Q: The target is an HTH tetR-type domain-containing protein: MKINEEPTTAATREIKTGRRRGSGSSRQTVLDAARARFASDGFAATTMRRVAADAGVDVSMVMQFFRSKDELFAAVMNIPDSALEKLSAVFDGADEQLGERVVRAFFQAWEGAPEESEPLMAMLRNAMVNEQARQHLRDYIESRLSAGGSESLGPDARLRAGLALSMLVGLVTGRQIIGVPVLATANQETLVAMVAPAIQHILLPANQGAIATD

The starting minibinder is: GPTPSERRRAAARALVEALKAKNDDFVRRVLDGDGDETPDELYEKMQVLPPIFFYYFLLIVAQ

Here is the predicted structure of the unmutated complex.
């Protein structure tokens, strides 16, 4: 008869330990809660205890990973090496499938693991209602041009990159922010198959000298 | 000379390093606490960094 709590407590610890697969999962849970709290309340109003409560853990566990609010905030700002590796991997492969790899990388970033996708979605939502956020985006784009002292990237490449980005952002906006049912429930492989040829054409036109004759 | 694909791969590596360096600088400024910017101002600037990365990433492809 296993009605008592003491054997269940021991088994519960073992089950929890085996199921959690170590501390990495708990650290990410804290980071996700912190990201949401910083976004909603700002740095000053966010506390380690509030983050712990949101994450469903004791504040001691938060302190195990992050010694201060400053460290927690710095960790929230950090771009994981794994995200950078995924993006660079897009360039591994034949140019004929580059557009497909771009679309897949975009889906992974915006709709994949929450630690990567939630910050991007929060930024997108904020840019829709916040002029300061829109101004920061414009400033970064323009400062790169000015700070570089070079216009090595011509207006054509900039236009093509901007169009591709706009189309991909529009897709995610329709799927995740507006929630258009036909887009939100569409099979991702179907969307990749339909969108990748357009992205490929915009970014790497097959006949650079050819004018659209259709 | 390098192929267009080889040039794009080299540019992509350089972009990744530049973004890592810019992210590390934001992290350092938060941890050191000696800049003029508040943590909320730094957070707002950091939030736009990933879409800027995607823009420059697409620029490399479009070259």
């Amino acid at each position: 008869m296993k009605i008592n709590e003491e054997p269940t407590t021991a088994a519960t610890r073992e089950i929890k330990t085996g199921r959690r697969r170590g501390s990495g999962s708990s650290r990410q849970t804290v980071l996700d809660a912190a990201r949401a709290r910083f976004a909603s309340d700002g740095f000053a109003a966010t506390t380690m205890r509030r983050v712990a409560a949101d994450a469903g853990v004791d504040v001691s566990m938060v302190m195990q990973f992050f010694r201060s609010k400053d460290e927690l905030f710095a960790a929230v700002m950090n771009i994981p090496d794994s995200a950078l590796e995924k993006l660079s991997a897009v360039f591994d492969g034949a140019d004929e499938q580059l557009g497909e790899r771009v679309v897949r990388a975009f889906f992974q970033a915006w709709e994949g693991a929450p630690e990567e996708s939630e910050p991007l979605m929060a930024m997108l939502r904020n840019a829709m209602v916040n002029e300061q956020a829109r101004q920061h985006l414009r400033d970064y784009i323009e400062s790169r041009l000015s700070a570089g002292g070079s216009e090595s990237l011509g207006p054509d490449a900039r236009l093509r990159a901007g169009l591709a980005l706009s189309m991909l952002v529009g897709l995610v906006t329709g799927r995740q922010i507006i929630g258009v049912p036909v887009l939100a429930t569409a099979n991702q492989e179907t969307l990749v198959a339909m969108v990748a040829p357009a992205i490929q054409h915009i970014l790497l036109p097959a006949n650079q000298g050819a004018i659209a004759t259709d | 000379g390098p192929t267009p694909s080889e040039r794009r791969r080299a540019a992509a590596r350089a972009l990744v390093e530049a973004l890592k360096a810019k992210n590390d600088d934001f992290v350092r400024r938060v941890l050191d606490g000696d800049g003029d910017e508040t943590p909320d101002e730094l957070y707002e600037k950091m939030q736009v960094l990933p879409p800027i990365f995607f823009y420059y990433f697409l620029l490399i492809v479009a070259q």

A: The structures and binding effects that follow, however plausible, are computed rather than measured.

Q: Is binding diminished with asparagine in place of Asp40, in the binder's second helix?

A: No, predicted binding is about the same. Asparagine packs less against target Phe43 but keeps the hydrogen bond to its backbone and the contact with target Gly42, so the charge seems dispensable. The start remains the best design so far.

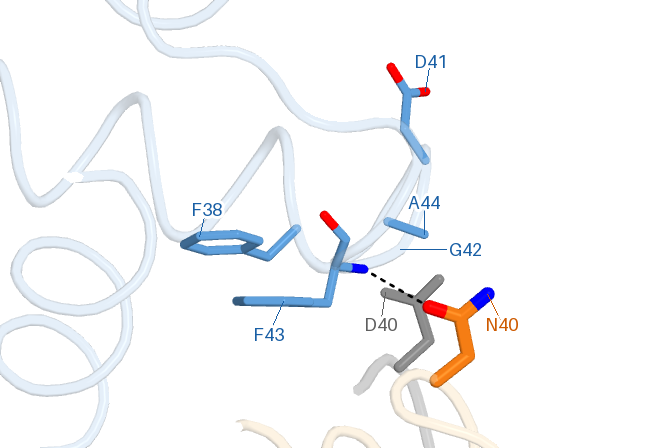
Asparagine (new side chain, orange) in place of Asp40 (old, gray), with target Gly42 and Phe43 (blue). Each close-up shows one of several predicted models, with close polar atoms joined by dashes; a bond that most other predictions lack is treated as absent in the text.

Q: Is alanine in place of Val61, near that helix's end, likely to harm binding?

A: No, it is predicted to help, and the edit is kept. Alanine still meets target Phe91 and Leu203 but no longer reaches Leu98. A smaller side chain may fit this hydrophobic spot more easily.

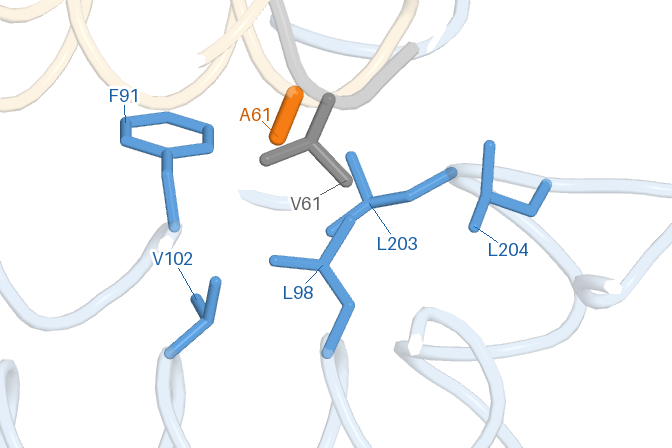
Alanine in place of Val61, with target Phe91, Leu98 and Leu203.

Q: Are threonine in place of Arg8, leucine in place of Asn23 and tryptophan in place of Phe57 deleterious?

A: Yes, severely so in the prediction, which yields no reliable bound arrangement. In the first helix, Arg8 had a salt bridge to target Asp95 and Asn23 a hydrogen bond to target Met77's backbone; in the second, Phe57 lay against target Leu87 and Phe91. Lost polar bonds or added bulk could be responsible.

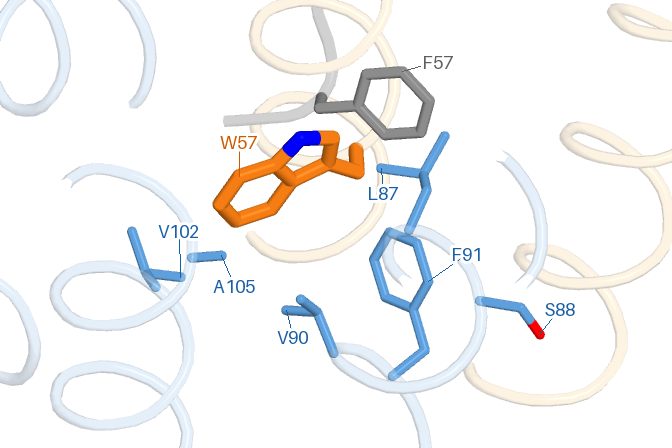
Tryptophan in place of Phe57, with target Leu87, Val90 and Phe91.

Q: Could threonine in place of Ile52 and tyrosine in place of Phe57 cost the binder some grip?

A: Yes, the modelled grip loosens. Position 52 still meets target Tyr140, and position 57 target Leu87 and Phe91, so the contacts do not explain it. Both second-helix edits add hydroxyls, which may be costly to bury.

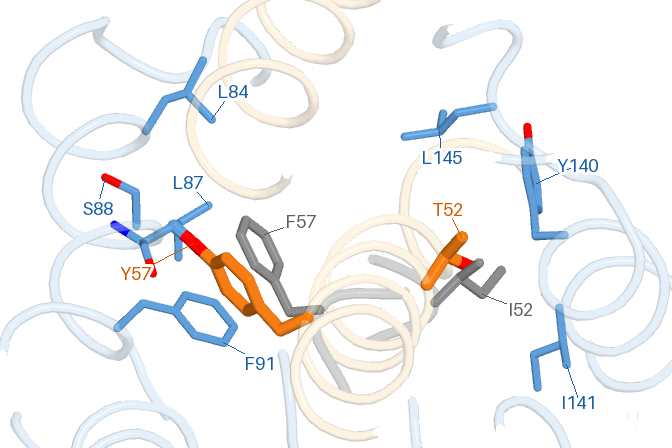
Threonine in place of Ile52 and tyrosine in place of Phe57, with target Leu87, Phe91 and Tyr140.

Q: Is binding diminished with glutamate in place of Tyr43, in the second helix?

A: No, it is predicted to be undiminished, though the edit is not kept. Glutamate retains the contact with target Ala39 and loses that with Phe73, suggesting that tyrosine's ring contact is not essential.

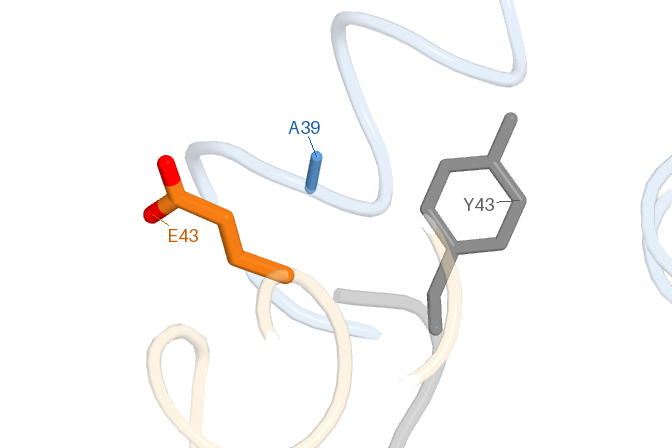
Glutamate in place of Tyr43, with target Ala39 and the old binder overlaid on the new pose.

Q: Is arginine in place of Leu58 likely to be harmful?

A: Yes, harm is predicted. From the second helix, leucine nestles against target Ala161, Ala164, Leu165 and Leu203. With arginine the binder sits differently, and the new side chain only grazes target Arg144 and Ala147. The nonpolar patch probably accommodates a charge poorly.

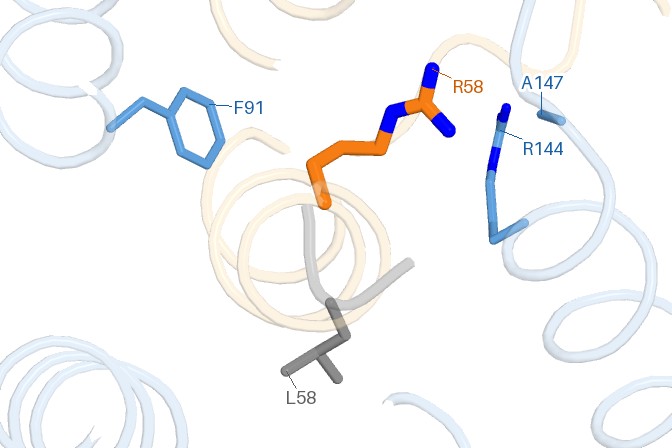
Arginine in place of Leu58, with target Phe91, Arg144 and Ala147 and the old binder overlaid on the new pose.

Q: Is leucine in place of Ala14, in the first helix, deleterious?

A: Yes, it is computed to be highly deleterious, and the binder cannot be placed with confidence. Alanine only brushes target Ala147, so lost contacts do not explain this. Leucine might crowd the binder's own fold.

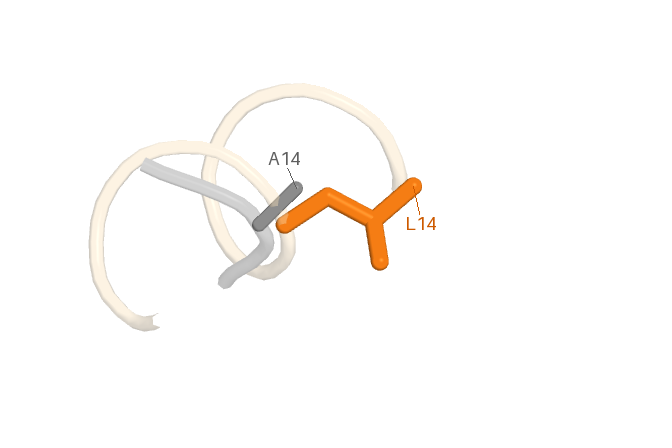
Leucine in place of Ala14, overlaid on the earlier design's pose, with no target residue close enough to draw.

Q: Could phenylalanine in place of Tyr43 cost some grip?

A: No, the predicted grip tightens, making this the best design so far. The ring keeps target Ala39 and Phe73 and adds Arg35 and Phe38. Since glutamate is tolerated here, a ring seems optional, but one without a hydroxyl may settle in better.

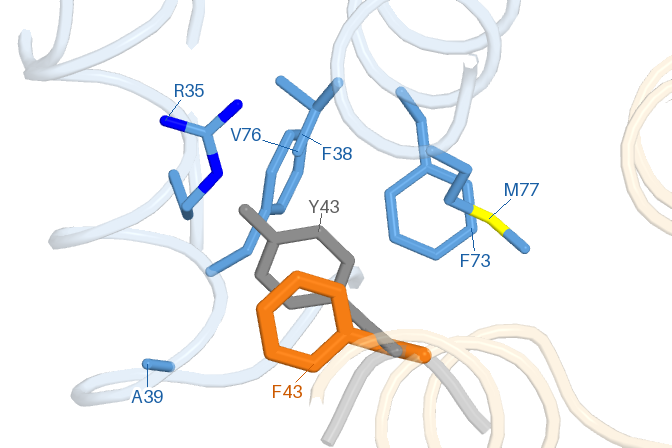
Phenylalanine in place of Tyr43, with target Arg35, Phe38, Ala39 and Phe73.

Q: Is binding diminished with proline in place of Phe53?

A: Yes, predicted binding is greatly diminished. Proline keeps target Ile79 but loses Leu84, and binder Val48, Ile52 and Phe54 also lose contacts. Lacking a backbone amide hydrogen, proline probably distorts the second helix.

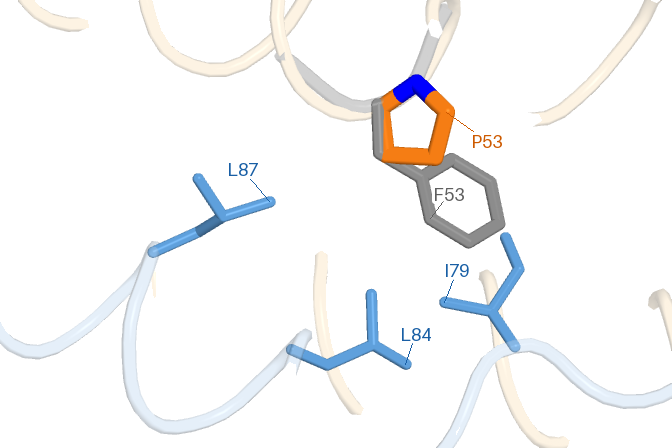
Proline in place of Phe53, with target Ile79, Leu84 and Leu87.

Q: Are arginine in place of Asn23 and phenylalanine in place of Pro51 likely to be harmful?

A: No, they are expected to be beneficial, and both carry forward. Arginine gives up target Asn78, keeps the hydrogen bond to target Ile79's backbone and gains a salt bridge with Asp81. In the second helix, phenylalanine retains target Trp110 and Met123 and reaches the hydrophobic Leu124 and Val169. Either edit, or both, could account for the gain.

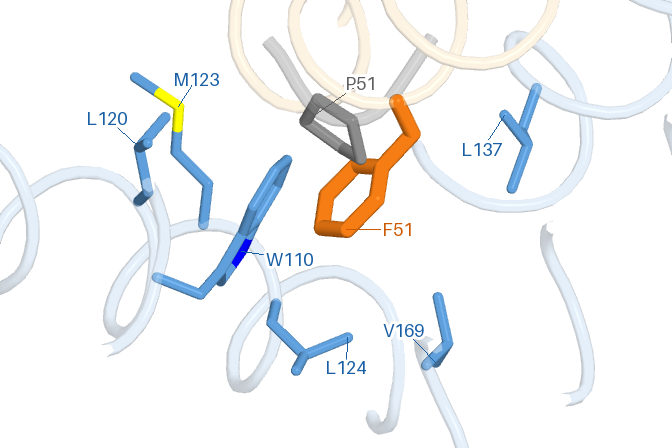
Phenylalanine in place of Pro51, with target Trp110, Met123, Leu124 and Val169.

Q: Are leucine in place of Phe26 and isoleucine in place of Gln47 deleterious?

A: No, the pair is neutral in the prediction and is not kept. In the first helix, position 26 loses its faint touch on target Met77. In the second, isoleucine rests against target Met123, Asn126 and Ala133, where glutamine only skimmed the first two. The effects may be small or may cancel.

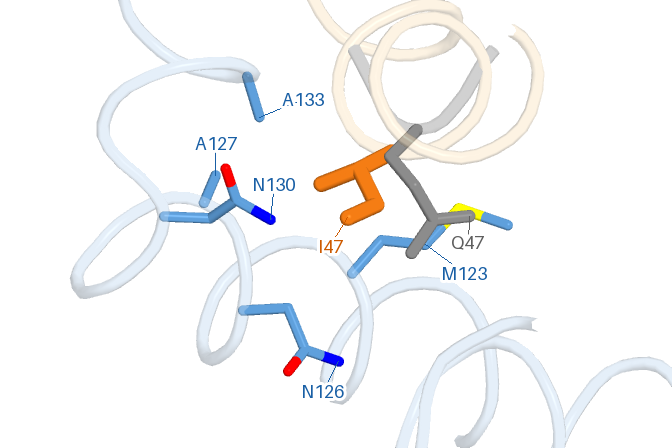
Isoleucine in place of Gln47, with target Met123, Asn126 and Ala133.

Q: Could glutamate in place of Arg23, tyrosine in place of Leu31 and phenylalanine in place of Leu49 cost some grip?

A: Yes, the modelled grip loosens sharply. Glutamate keeps the backbone hydrogen bond but trades the salt bridge for a like charge beside target Asp81. Position 31, in the first helix, loses target Ala74, and position 49, in the second, leaves target Tyr140. Repulsion is a plausible contributor, though no edit is isolated.

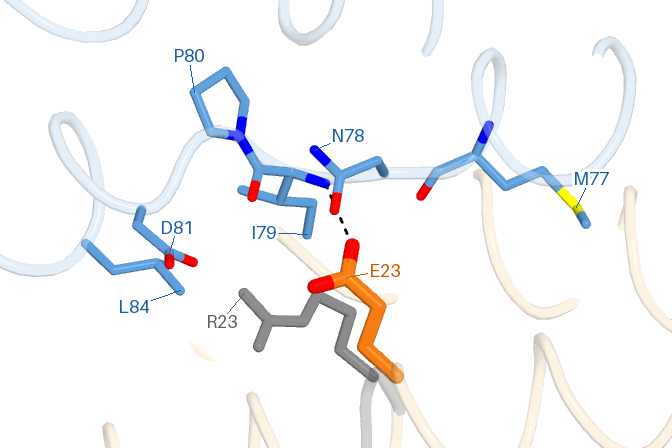
Glutamate in place of Arg23, with target Ile79 and Asp81.

Q: Is binding diminished with aspartate in place of Arg13, arginine in place of Val27 and leucine in place of Val30, all in the first helix?

A: No, computed binding holds level, and none is kept. Aspartate turns a faint contact with target Ser88 into a hydrogen bond, position 27 stays marginal, and position 30 shifts from target Phe73 to Ala74.

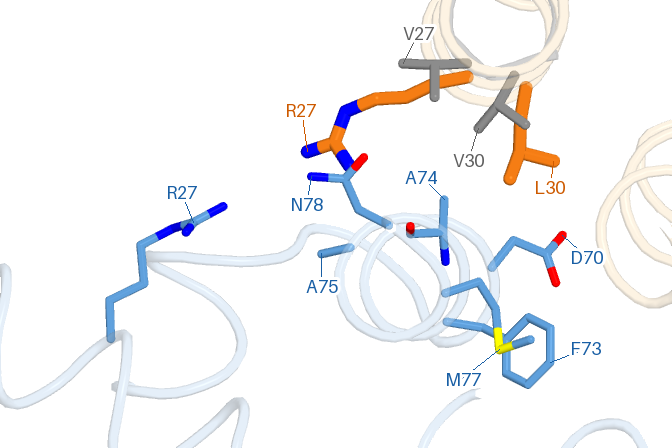
Arginine in place of Val27 and leucine in place of Val30, with target Phe73, Ala74 and Asn78.

Q: Are aspartate in place of Arg9 and leucine in place of Phe51 likely to be harmful?

A: No, they are predicted to be neutral, leaving the best design so far unchanged. Position 9, in the first helix, loses target Phe91 and brings a like charge near Asp92. Leucine keeps target Trp110 but exchanges the ring's other contacts for Leu137. A new hydrogen bond from binder Gln47 to target Asn126 may help compensate.

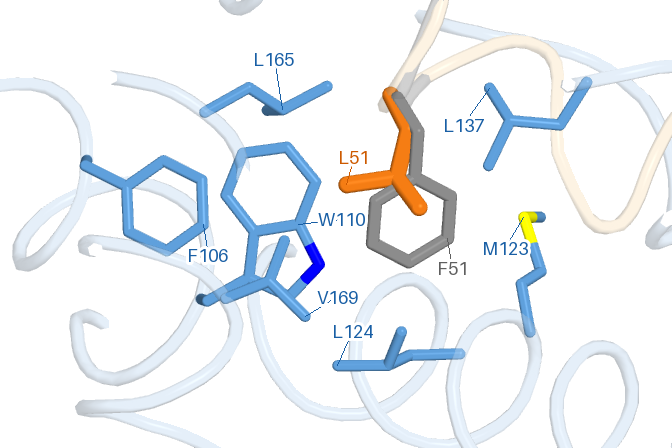
Leucine in place of Phe51, with target Trp110, Met123 and Leu137.

Q: Is aspartate in place of Arg13 deleterious on its own?

A: No, it is computed to be neutral and is not kept. The hydrogen bond to target Ser88 appears again, perhaps gaining little because it replaces bonds to water.

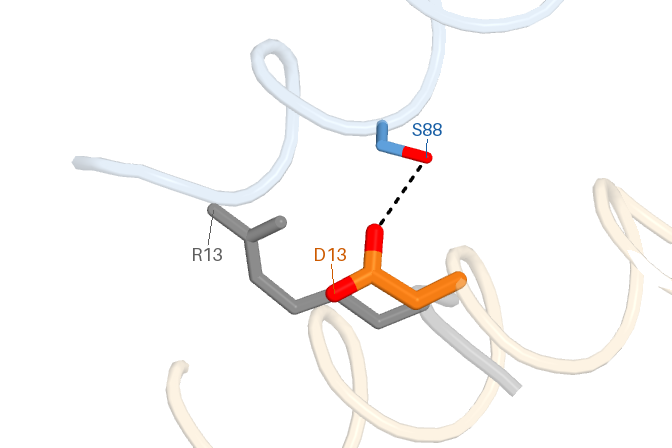
Aspartate in place of Arg13, with target Ser88.

Q: Could alanine in place of Ser5, proline in place of Arg23 and alanine in place of Val30 cost some grip?

A: Yes, the predicted grip loosens. Position 5 stays peripheral, but position 23 loses its bonds to target Ile79 and Asp81, and position 30 loses target Phe73. Proline may also disturb the first helix, though each edit's share is unknown.

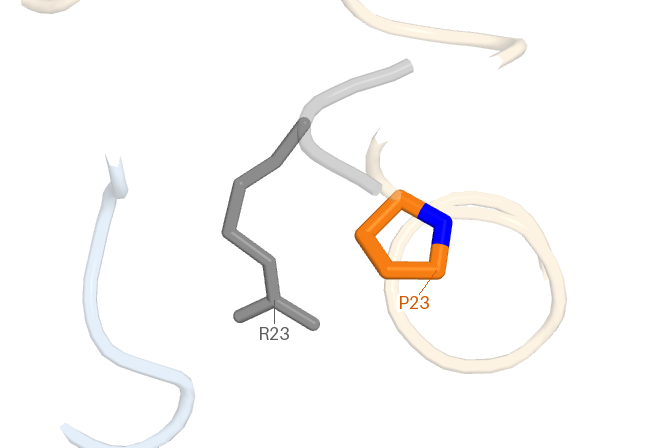
Proline in place of Arg23, with the old binder overlaid on the new pose and no target residue close enough to draw.

Q: Is binding diminished with phenylalanine in place of Leu19, isoleucine in place of Gln47 and valine in place of Pro50?

A: No, predicted binding is enhanced, and all three carry forward. From the first helix, phenylalanine keeps target Leu84 and adds Ile79. Isoleucine replaces glancing contacts with packing against target Met123, Asn126, Ala127 and Ala133. Valine keeps target Ile79, Leu120 and Met123, loses Trp110, and may steady the second helix. The credit belongs to the set, especially as Ile47 also appears in a neutral design.

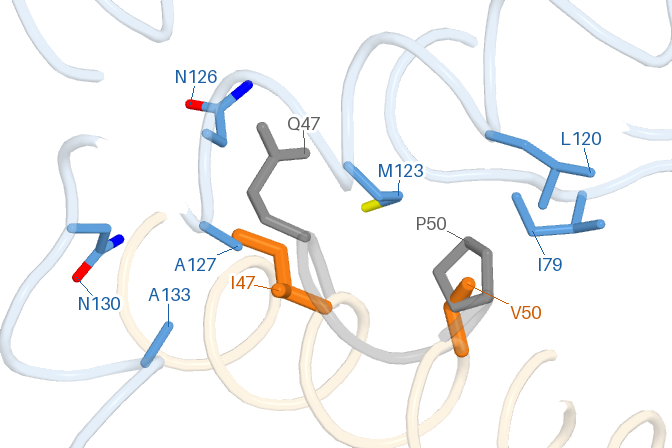
Isoleucine in place of Gln47 and valine in place of Pro50, with target Ile79, Leu120, Met123 and Ala133.

Q: Are phenylalanine in place of Leu42, asparagine in place of Ile47 and isoleucine in place of Val50, all in the second helix, likely to be harmful?

A: Yes, they are predicted to be very harmful. Position 42 goes from grazing target Met77 to resting on Phe73, and position 50 keeps its partners, while asparagine retains only target Met123. Lost hydrophobic packing at 47 may matter, as may crowding by the two larger side chains.

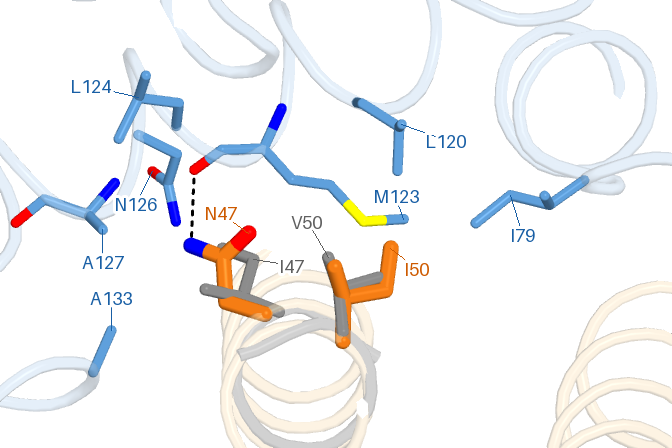
Asparagine in place of Ile47 and isoleucine in place of Val50, with target Ile79, Met123, Asn126 and Ala133.

Q: Which design is best overall?

A: The one carrying Phe19, Arg23, Phe43, Ile47, Val50, Phe51 and Ala61. It is predicted to bind far better than the start, with a confidently modelled interface.

Its sequence is: GPTPSERRRAAARALVEAFKAKRDDFVRRVLDGDGDETPDELFEKMIVLVFIFFYYFLLIAAQ

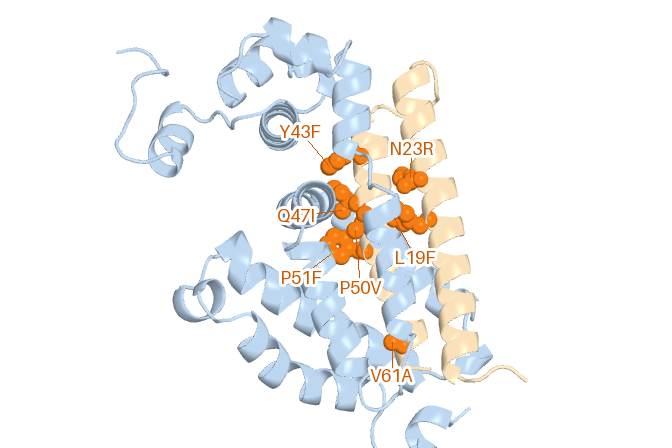
The whole final complex, with the target pale blue, the binder pale orange and side chains that differ from the start as orange spheres.

Q: What does this target want from a binder?

A: The predictions favor a largely hydrophobic second helix. Binder Phe43 lies against target Phe73, while binder Ile47, Val50 and Phe51 cover the patch around target Met123 and Leu124. Binder Phe53, Phe54 and Phe57 gather around target Leu87, binder Leu58 meets target Ala161 and Leu165, and a small side chain suits position 61. In the first helix, they favor designs with Phe19 against target Ile79 and Leu84, and with Arg23 bonding to target Ile79's backbone and to Asp81.

They argue against proline at binder position 53, arginine at 58 and leucine at 14. Less certainly, because these edits come in combinations, they also disfavor glutamate, leucine or proline at 23, asparagine at 47, threonine at 52, and tyrosine or tryptophan at 57.